# Designing a nanobody against a cyclic nucleotide-binding domain-containing protein

The target is a cyclic nucleotide-binding domain-containing protein from Bacteroidota.

Target sequence: METLKQEIKDLSQGNKDQVAEIIHSLKSVRLAKGDFLLKAGQICRQYFFIDSGSIRLYYLKGSNDYTVWIGTAGQIFTDLESYLGQTESRLNFEAIENATVYTISKTNSDKLALKNNAYNTLLRRTVEIAFVNLSRNVISFQSEEASERYKRIEKEKNWIAQYPLKYISSFIGVTQSSLSRLRAKKD

Starting nanobody, numbered sequentially along the chain: QVQLQESGGGLVQPGSSLRLSCAASGFLFEAYAMHWVRQAPGKGPEWVSIIQGLLGITNYATSVKGRFSISRDNPSKTLYLQMNSLRPEDSAVYYCARDSDSDDDSSDHLKLIDYRGQGTQVTVSS

Co-folded model of the target and the binder:
């Protein structure tokens, strides 16, 4: 929990007691590879805090899936459309390796927000970071080659050595064969 | 103890409007999503609408979307349902209901309710 605790401290800007209250409000869930936190068609009722492992967010269309995001230790997420609207989610949240995730229900999150301002700061900054990343992705898909997105992953993340090629190709918007060719090139 | 008390039902003609109220007490109202549920004679309960506690985001059953409006006033701990363009098929007992704090994932809002009130009768007849 060291990475997650540090991330909560950094994002919330809370004092020791505020951070401890946030952490004590969470409950742990252990996942085996292939387990789901959420299946498409369900209403998302929780925020998720990744302690260890990796969670893939994706949707299905025809025979293909499309990776929206891969979350790793210290990251906080939900299906915000489903969570806020209490509507059916279009996304699957699947553990792609063994994972430990902490959760808080929507009601308990709202109760905590009423009494702990550091928690409000945590959620606000979590959403701000997610929005910046979303904006970058939209601009990248409109204006950059997939090789630029691959270089960014290679520079900033350890995904290349850690995850199956199919998830990375799905994330950057290319076929698996195209990604294999990108990886074979040496710059 | 959780208490929910609905009011504002009555007998009205088709096309009329009616506003239901629900007074809540015994819990931190503003932290809970709240629902309206209705039940016609001889039928099972039907989910009508939800409103979130803090952000006030709303959702509606397809059968009432565009005609009904859910709202809340957190300081007065009151939930409302504005019903416009009423139809005979809207006739039912209407219940104010509290969303549970369950983290179960479900597509059925009725399974996510933990408390409801006694109800108020709405009858739409010509």
């Amino acid at each position: 929990m060291e990475t997650l605790k540090q991330e909560i401290k950094d994002l919330s800007q809370g004092n020791k007691d505020q951070v401890a209250e946030i952490i004590h409000s969470l409950k742990s869930v252990r996942l085996a590879k292939g387990d789901f936190l959420l299946k498409a068609g369900q209403i998302c009722r929780q925020y998720f805090f990744i302690d260890s492992g990796s969670i893939r967010l994706y949707y299905l269309k025809g025979s293909n899936d499309y990776t929206v995001w891969i979350g790793t230790a210290g990251q906080i997420f939900t299906d915000l459309e489903s969570y806020l609207g209490q509507t059916e989610s279009r996304l699957n949240f699947e553990a792609i390796e063994n994972a430990t995730v902490y959760t808080i229900s929507k009601t308990n999150s709202d109760k905590l927000a009423l009494k702990n301002n550091a928690y409000n700061t945590l959620l606000r900054r979590t959403v701000e970071i997610a929005f910046v990343n979303l904006s970058r992705n939209v601009i990248s898909f409109q204006s950059e080659e997939a090789s630029e997105r691959y270089k960014r992953i290679e520079k900033e993340k350890n995904w290349i050595a850690q995850y199956p090629l199919k998830y990375i190709s799905s994330f950057i918007g290319v076929t698996q064969s195209s990604l294999s060719r990108l990886r074979a090139k040496k710059d | 103890q959780v208490q929910l008390q609905e009011s504002g039902g009555g007998l009205v003609q088709p096309g009329s409007s009616l506003r239901l109220s629900c007074a809540a007490s015994g819990f931190l109202f503003e932290a809970y999503a709240m629902h309206w549920v209705r039940q016609a004679p001889g039928k099972g309960p039907e989910w009508v609408s939800i409103i979130q506690g803090l952000l006030g985001i709303t959702n509606y059953a397809t059968s009432v979307k565009g005609r009904f409006s859910i709202s809340r006033d957190n300081p007065s701990k009151t939930l409302y349902l504005q019903m416009n363009s009423l139809r005979p098929e809207d006739s039912a007992v209407y219940y104010c209901a509290r969303d549970s704090d369950s983290d179960d994932d479900s597509s059925d809002h009725l399974k996510l309710i933990d408390y409801r009130g006694q109800g108020t009768q709405v009858t739409v007849s010509s």

Every structure and effect on binding here is computed rather than measured.

## Across the binding loops

Problem 1. The binder's Asn59 grazes target Gly85, Gln86 and Thr87, and its Asp104 grazes target Arg45. Is N59S/D104G bad news for binding?

Solution. Yes, predicted binding weakens, and the starting design remains the incumbent, the best so far. No reliable pose emerges, so contacts cannot explain the loss.

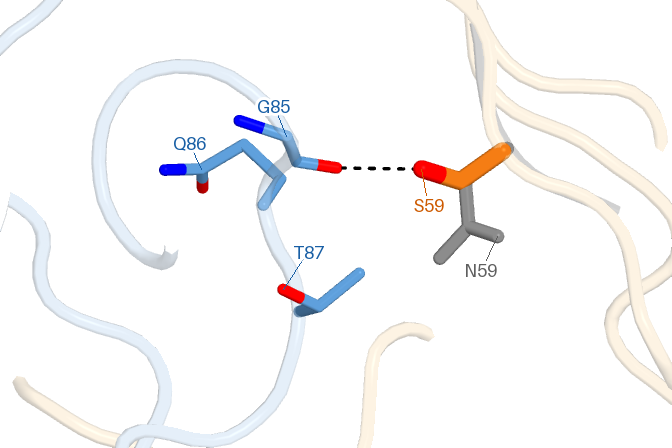
N59S near target Gly85, Gln86 and Thr87, with the old side chain gray, the new one orange and target residues blue. Here and below, any dashes link polar atoms that lie close in one sampled model; the discussion ignores those that don't recur across predictions.

Problem 2. Binder Tyr32 rests against target Thr107 and Lys111, hydrogen-bonding to the lysine. Does Y32F compromise binding?

Solution. Yes, severely in the prediction, and the pose becomes uncertain. Phenylalanine lacks only the hydroxyl, which suggests that this group's hydrogen bond matters.

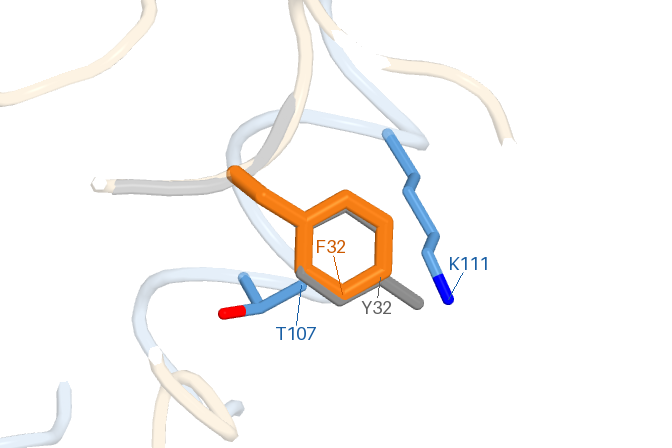
Y32F, laid onto the earlier pose, with target Thr107 and Lys111.

Problem 3. Binder Glu30 leans on target Leu114, while Asp104 brushes target Arg45. Is it correct that E30M/D104Y outperforms the incumbent?

Solution. No, it is predicted to underperform badly. Two acids become more hydrophobic residues, but without a trustworthy pose the cause stays open.

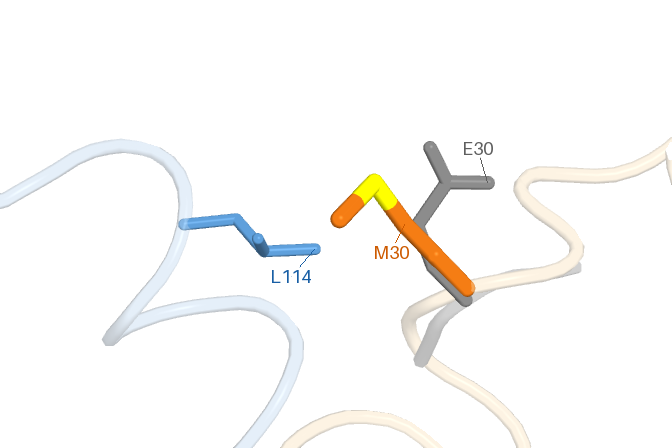
E30M beside target Leu114.

Problem 4. Binder Asp105 lies against target Gln42, and Leu112 against target Arg45. What is the verdict on D105N/L112I?

Solution. Favorable: predicted binding strengthens, and both mutations are kept. Asn105 hydrogen-bonds to target Gln46 and the backbones of Leu37, Ile43 and Arg45, nestling against Leu38, Gln42 and Ile43. Binder Ile112 simply retains the arginine contact. An amide can donate hydrogen bonds where a carboxylate cannot, a plausible advantage, though this trial does not separate the mutations.

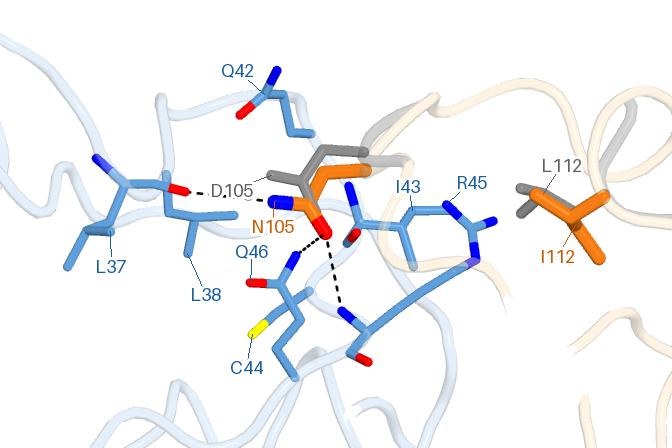
D105N/L112I among target Leu37, Gln42, Ile43, Arg45 and Gln46.

Problem 5. Binder Tyr32 contacts target Thr107 and Lys111, and Ser102 skims target Arg45 and Ser105. Does Y32L/S102D bind more tightly than the incumbent?

Solution. No, less tightly, as modelled. Leu32 reaches only target Thr107, and Asp102 hardly meets target Arg45. Losing the hydrogen bond to the lysine may again contribute.

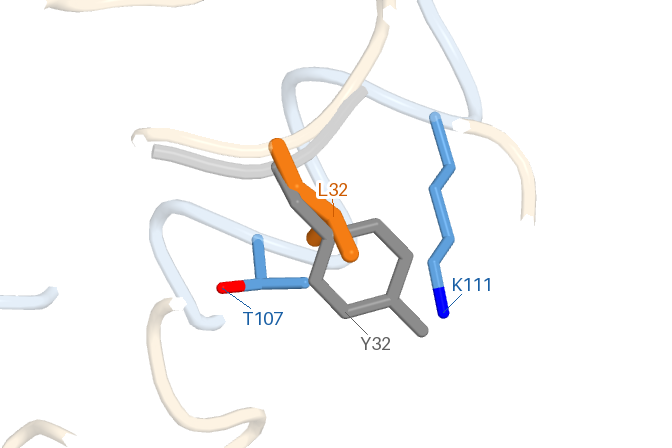
Y32L beside target Thr107 and Lys111.

Problem 6. Binder Ser100 grazes target Thr107, while Asp103 forms a salt bridge with target Lys27 and contacts Gln46. Can you order S100F/D103N without worrying about binding?

Solution. No, binding is expected to drop. Phe100 finds no lasting partner, and Asn103 only brushes target Gln46 and Thr103. A neutral amide cannot form the salt bridge, which may be part of the cost.

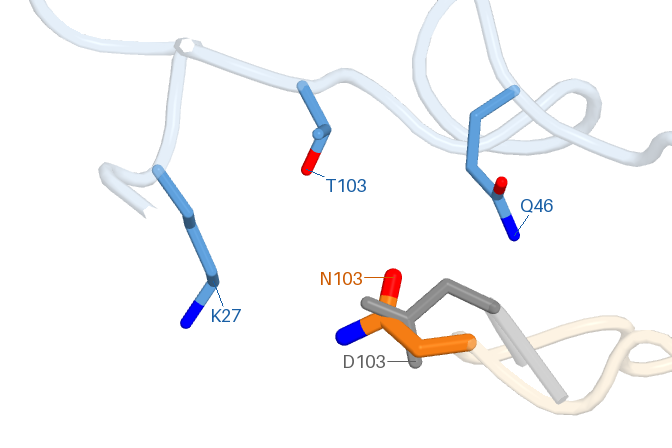
D103N with target Lys27, Gln46 and Thr103.

Problem 7. Binder Asn105 hydrogen-bonds to target Leu37, Ile43, Arg45 and Gln46, and Ile112 leans on that same arginine. Is N105D/I112Y bad news?

Solution. Yes, computed binding falls. Tyr112 still meets the arginine, but Asp105 keeps only its packing against target Gln42. The missing amide network is a likely cause.

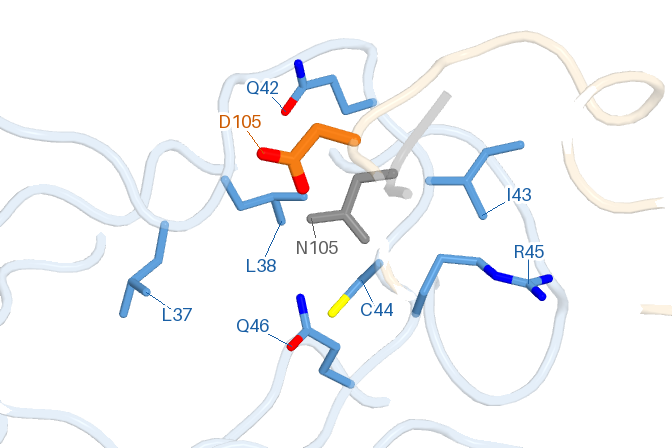
N105D among target Leu37, Gln42, Ile43, Arg45 and Gln46.

## The contact with target Leu84

Problem 8. In the incumbent, binder Leu55 makes only glancing contact with target Leu84. Does L55T compromise binding?

Solution. No, it is a predicted improvement, and Thr55 carries forward. Threonine touches the target's leucine just as lightly, so the contacts do not explain the gain. A smaller, more polar residue may suit a position with little to pack against.

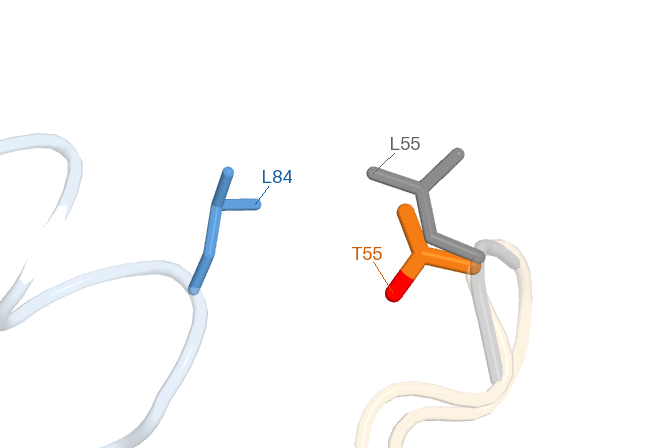
L55T beside target Leu84.

## Charged and polar contacts

Problem 9. Binder Asp103 pairs with target Lys27, and Ser107 sits against target Glu88. Is it correct that D103N/S107G outperforms the incumbent?

Solution. No, it underperforms in the prediction. Asn103 holds target Gln46 but loses the salt bridge, and Gly107 merely skims target Ile43. The lost charge or glycine's added flexibility could be responsible.

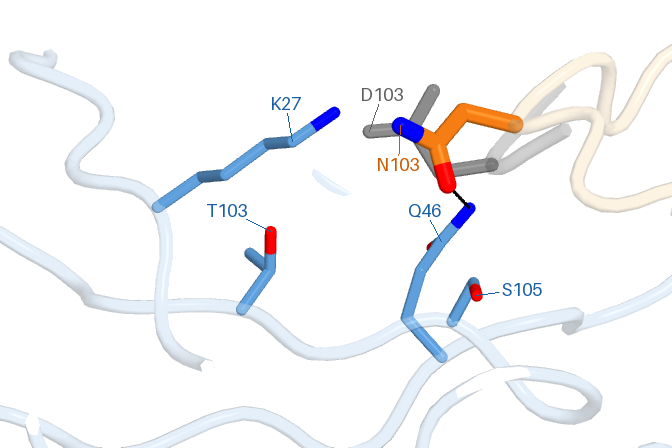
D103N with target Lys27, Gln46, Thr103 and Ser105.

Problem 10. Binder Ala31 touches target Lys111, while Asp101 forms a salt bridge with that lysine and rests on target Thr107. What is the verdict on A31W/D101L?

Solution. Strongly unfavorable: predicted binding is far weaker, with no dependable pose. Tryptophan may crowd the site and leucine cannot pair with a charge, but neither effect is isolated.

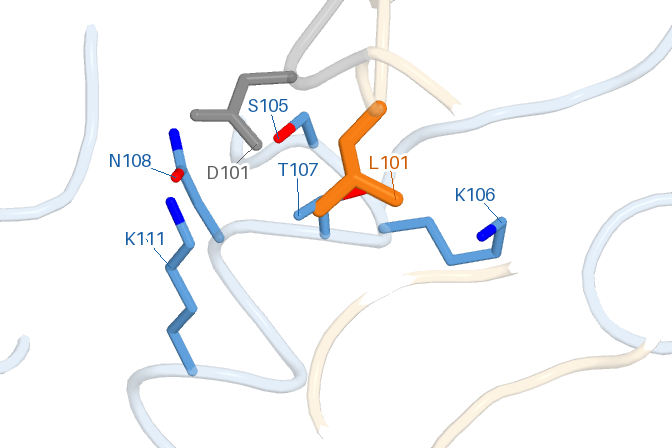
D101L, laid onto the earlier pose, near target Ser105, Thr107 and Lys111.

Problem 11. Binder Ser102 grazes target Arg45 and Ser105, while binder Asn105 bonds to the target's backbone and Gln46. Does S102D/N105T bind more tightly than the incumbent?

Solution. No, it is modelled as binding less tightly. Asp102 has no stable contact, and Thr105 retains only target Gln42 and the backbone bond to Ile43. Short, branched threonine probably cannot reach the amide's other partners.

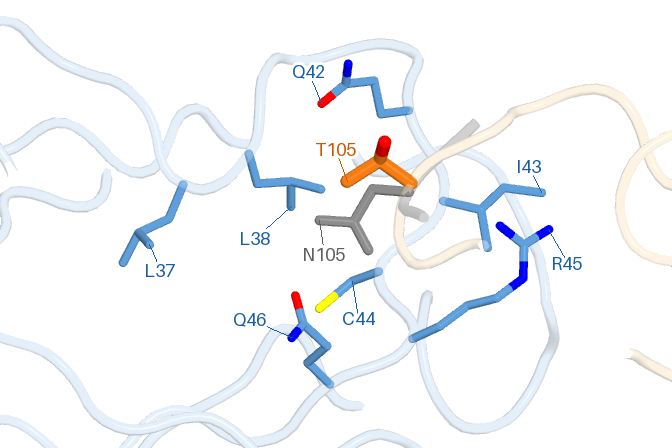
N105T among target Leu37, Gln42, Ile43, Arg45 and Gln46.

Problem 12. Binder Gln52 hydrogen-bonds to target Lys106 and the Leu84 backbone, and Ile112 rests on target Arg45. Can you order Q52D/I112H without fear of losing binding?

Solution. Yes, binding is predicted to improve, and this becomes the incumbent. Asp52 forms a salt bridge with target Lys106, despite the like charge of target Asp110 nearby. His112 adds a hydrogen bond to target Arg45. That arginine also gains a salt bridge with binder Asp99, and its backbone bonds with the binder shift from Asp104 and Ser106 to Ser100 and Ser102. Either mutation may help by giving a basic residue a better partner.

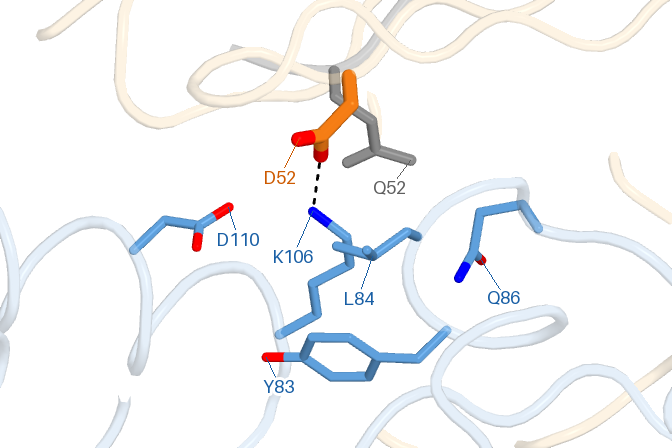
Q52D with target Leu84, Lys106 and Asp110.

Problem 13. Binder Thr55 brushes target Leu84, and His112 hydrogen-bonds to target Arg45. Is T55M/H112Q bad news?

Solution. Yes, predicted binding declines. Met55 settles against target Leu84, but Gln112 touches target Arg45 without a hydrogen bond, and binder Asp99 loses its salt bridge. The extra packing apparently fails to offset these polar losses.

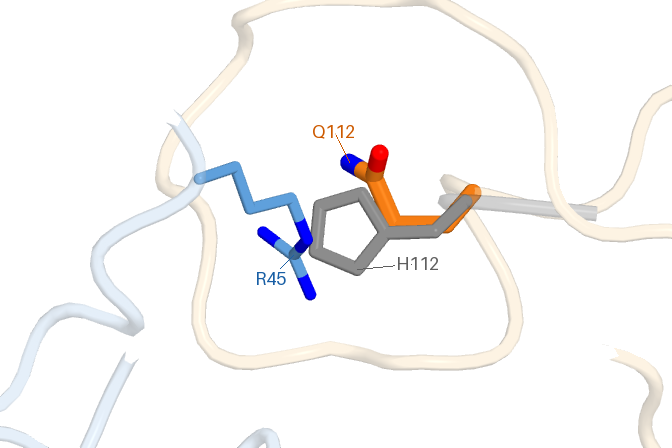
H112Q beside target Arg45.

Problem 14. Binder Asp52 and Asp103 pair with target Lys106 and Lys27, respectively. Does D52Y/D103T compromise binding?

Solution. Yes, by a large computed margin. Tyr52 hydrogen-bonds to target Gln86 and lies against Lys106, while Thr103 keeps target Gln46 and Ser105. Both salt bridges vanish, suggesting that neutral contacts are poor substitutes here.

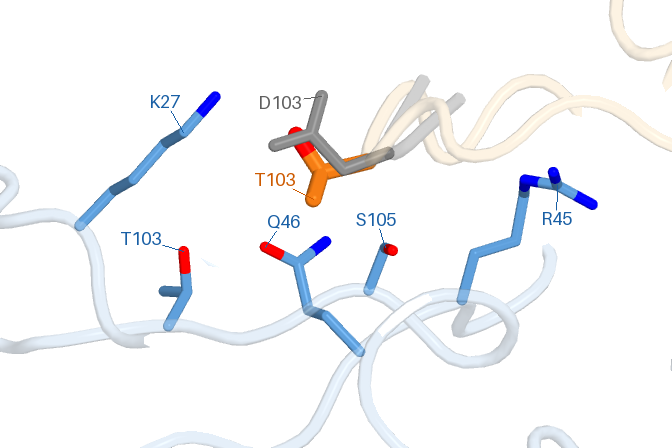
D103T with target Lys27, Gln46 and Ser105.

## CDR3 and the edges of the site

Problem 15. Binder Asn105 hydrogen-bonds to target Leu37, Ile43, Arg45 and Gln46. Is it correct that N105D alone outperforms the incumbent?

Solution. No, it is predicted to underperform. Asp105 keeps only target Gln42 and the backbone bond to Ile43, and binder Asp99 loses its salt bridge. This trial isolates the preference for asparagine, probably because backbone carbonyls need a hydrogen-bond donor.

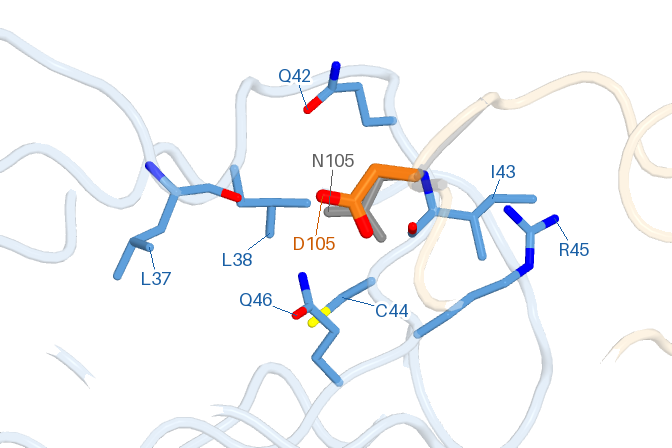
N105D with target Leu37, Gln42, Ile43, Arg45 and Gln46.

Problem 16. Binder Asp99 forms a salt bridge with target Arg45, as Asp103 does with target Lys27. What is the verdict on D99E/D103P?

Solution. Unfavorable: modelled binding is weaker. Glu99 preserves its bridge, whereas Pro103 only rests on target Gln46, losing both the charge pair and a backbone hydrogen bond. Proline, which lacks a charge and a backbone NH, is the likelier cause, though it is not tested alone.

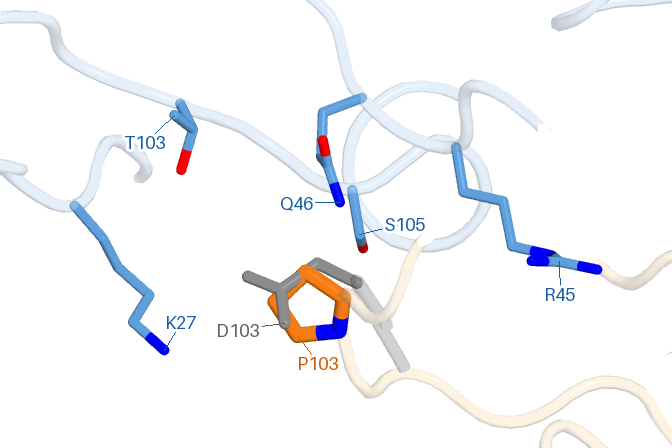
D103P near target Lys27, Arg45 and Gln46.

Problem 17. Binder Asn105 holds its hydrogen-bond network, and neighboring Ser106 skims target Ile43. Does N105D/S106R bind more tightly than the incumbent?

Solution. No, less tightly, according to the prediction. Asp105 keeps much of the network this time but misses the target's Leu37 backbone, and Arg106 finds no consistent partner. Binder Asp99 again loses its salt bridge, so the cost may extend along the loop.

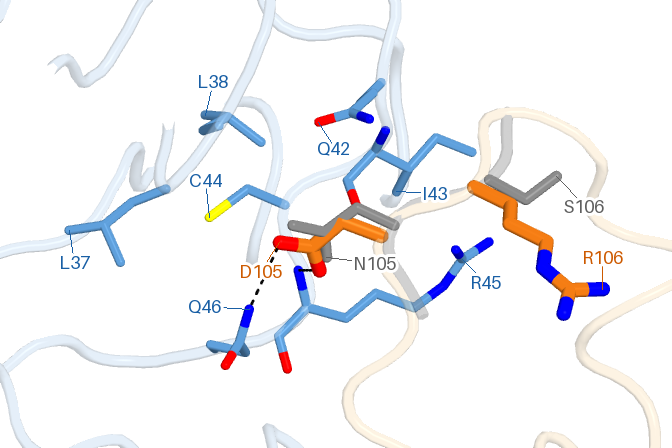
N105D/S106R among target Leu37, Ile43, Cys44, Arg45 and Gln46.

Problem 18. Binder Thr55 lightly touches target Leu84, and Asp104 grazes target Arg45 and Gln46. Can you order T55Y/D104Q without worrying about binding?

Solution. No, binding is expected to drop. Tyr55 lies against target Leu84 and Gln104 brushes target Arg45, but binder Asn105 loses target Ile43 and binder Ser107 loses target Glu88. A shift in CDR3 may outweigh the added packing.

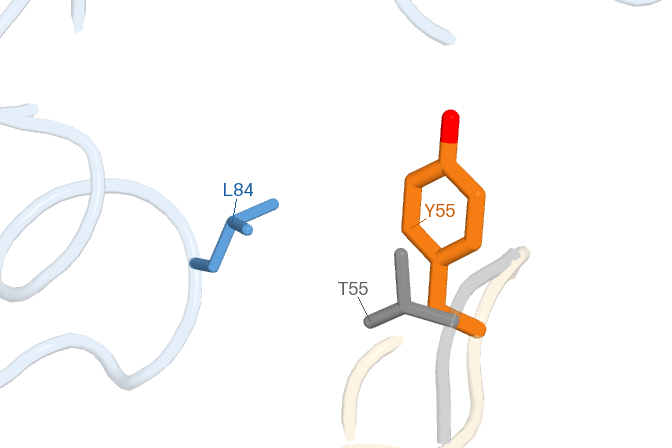
T55Y beside target Leu84.

## The whole interface

The best design comes from trial 12. It carries Q52D/L55T/D105N/L112H relative to the start and is predicted to bind far better, with a confidently modelled interface.

Final sequence: QVQLQESGGGLVQPGSSLRLSCAASGFLFEAYAMHWVRQAPGKGPEWVSIIDGLTGITNYATSVKGRFSISRDNPSKTLYLQMNSLRPEDSAVYYCARDSDSDDNSSDHLKHIDYRGQGTQVTVSS

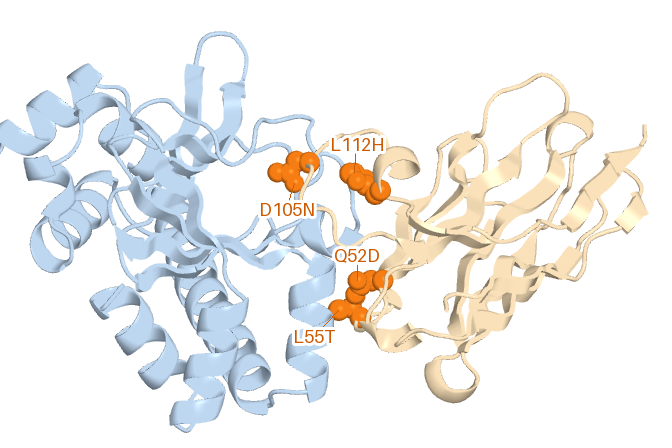
The final complex, with the target pale blue, the binder pale orange and side chains that differ from the start as orange spheres.

The predictions favor a binder that meets this target's basic residues with acids: Asp103 for target Lys27, Asp99 for target Arg45 and Asp52 for target Lys106, with binder His112 also hydrogen-bonding to the arginine. These preferences rest on contacts and paired mutations, so their individual weights are uncertain.

Single mutations give firmer support to three binder choices: tyrosine at 32, with its hydroxyl for target Lys111; asparagine at 105, with its amide for the target backbone; and small, polar threonine at 55. The predictions argue against removing that hydroxyl or amide, or neutralizing Asp103. They also give no reason to add bulk at binder positions 31, 55, 100, 104 or 106, since every variant that does so falls behind its incumbent.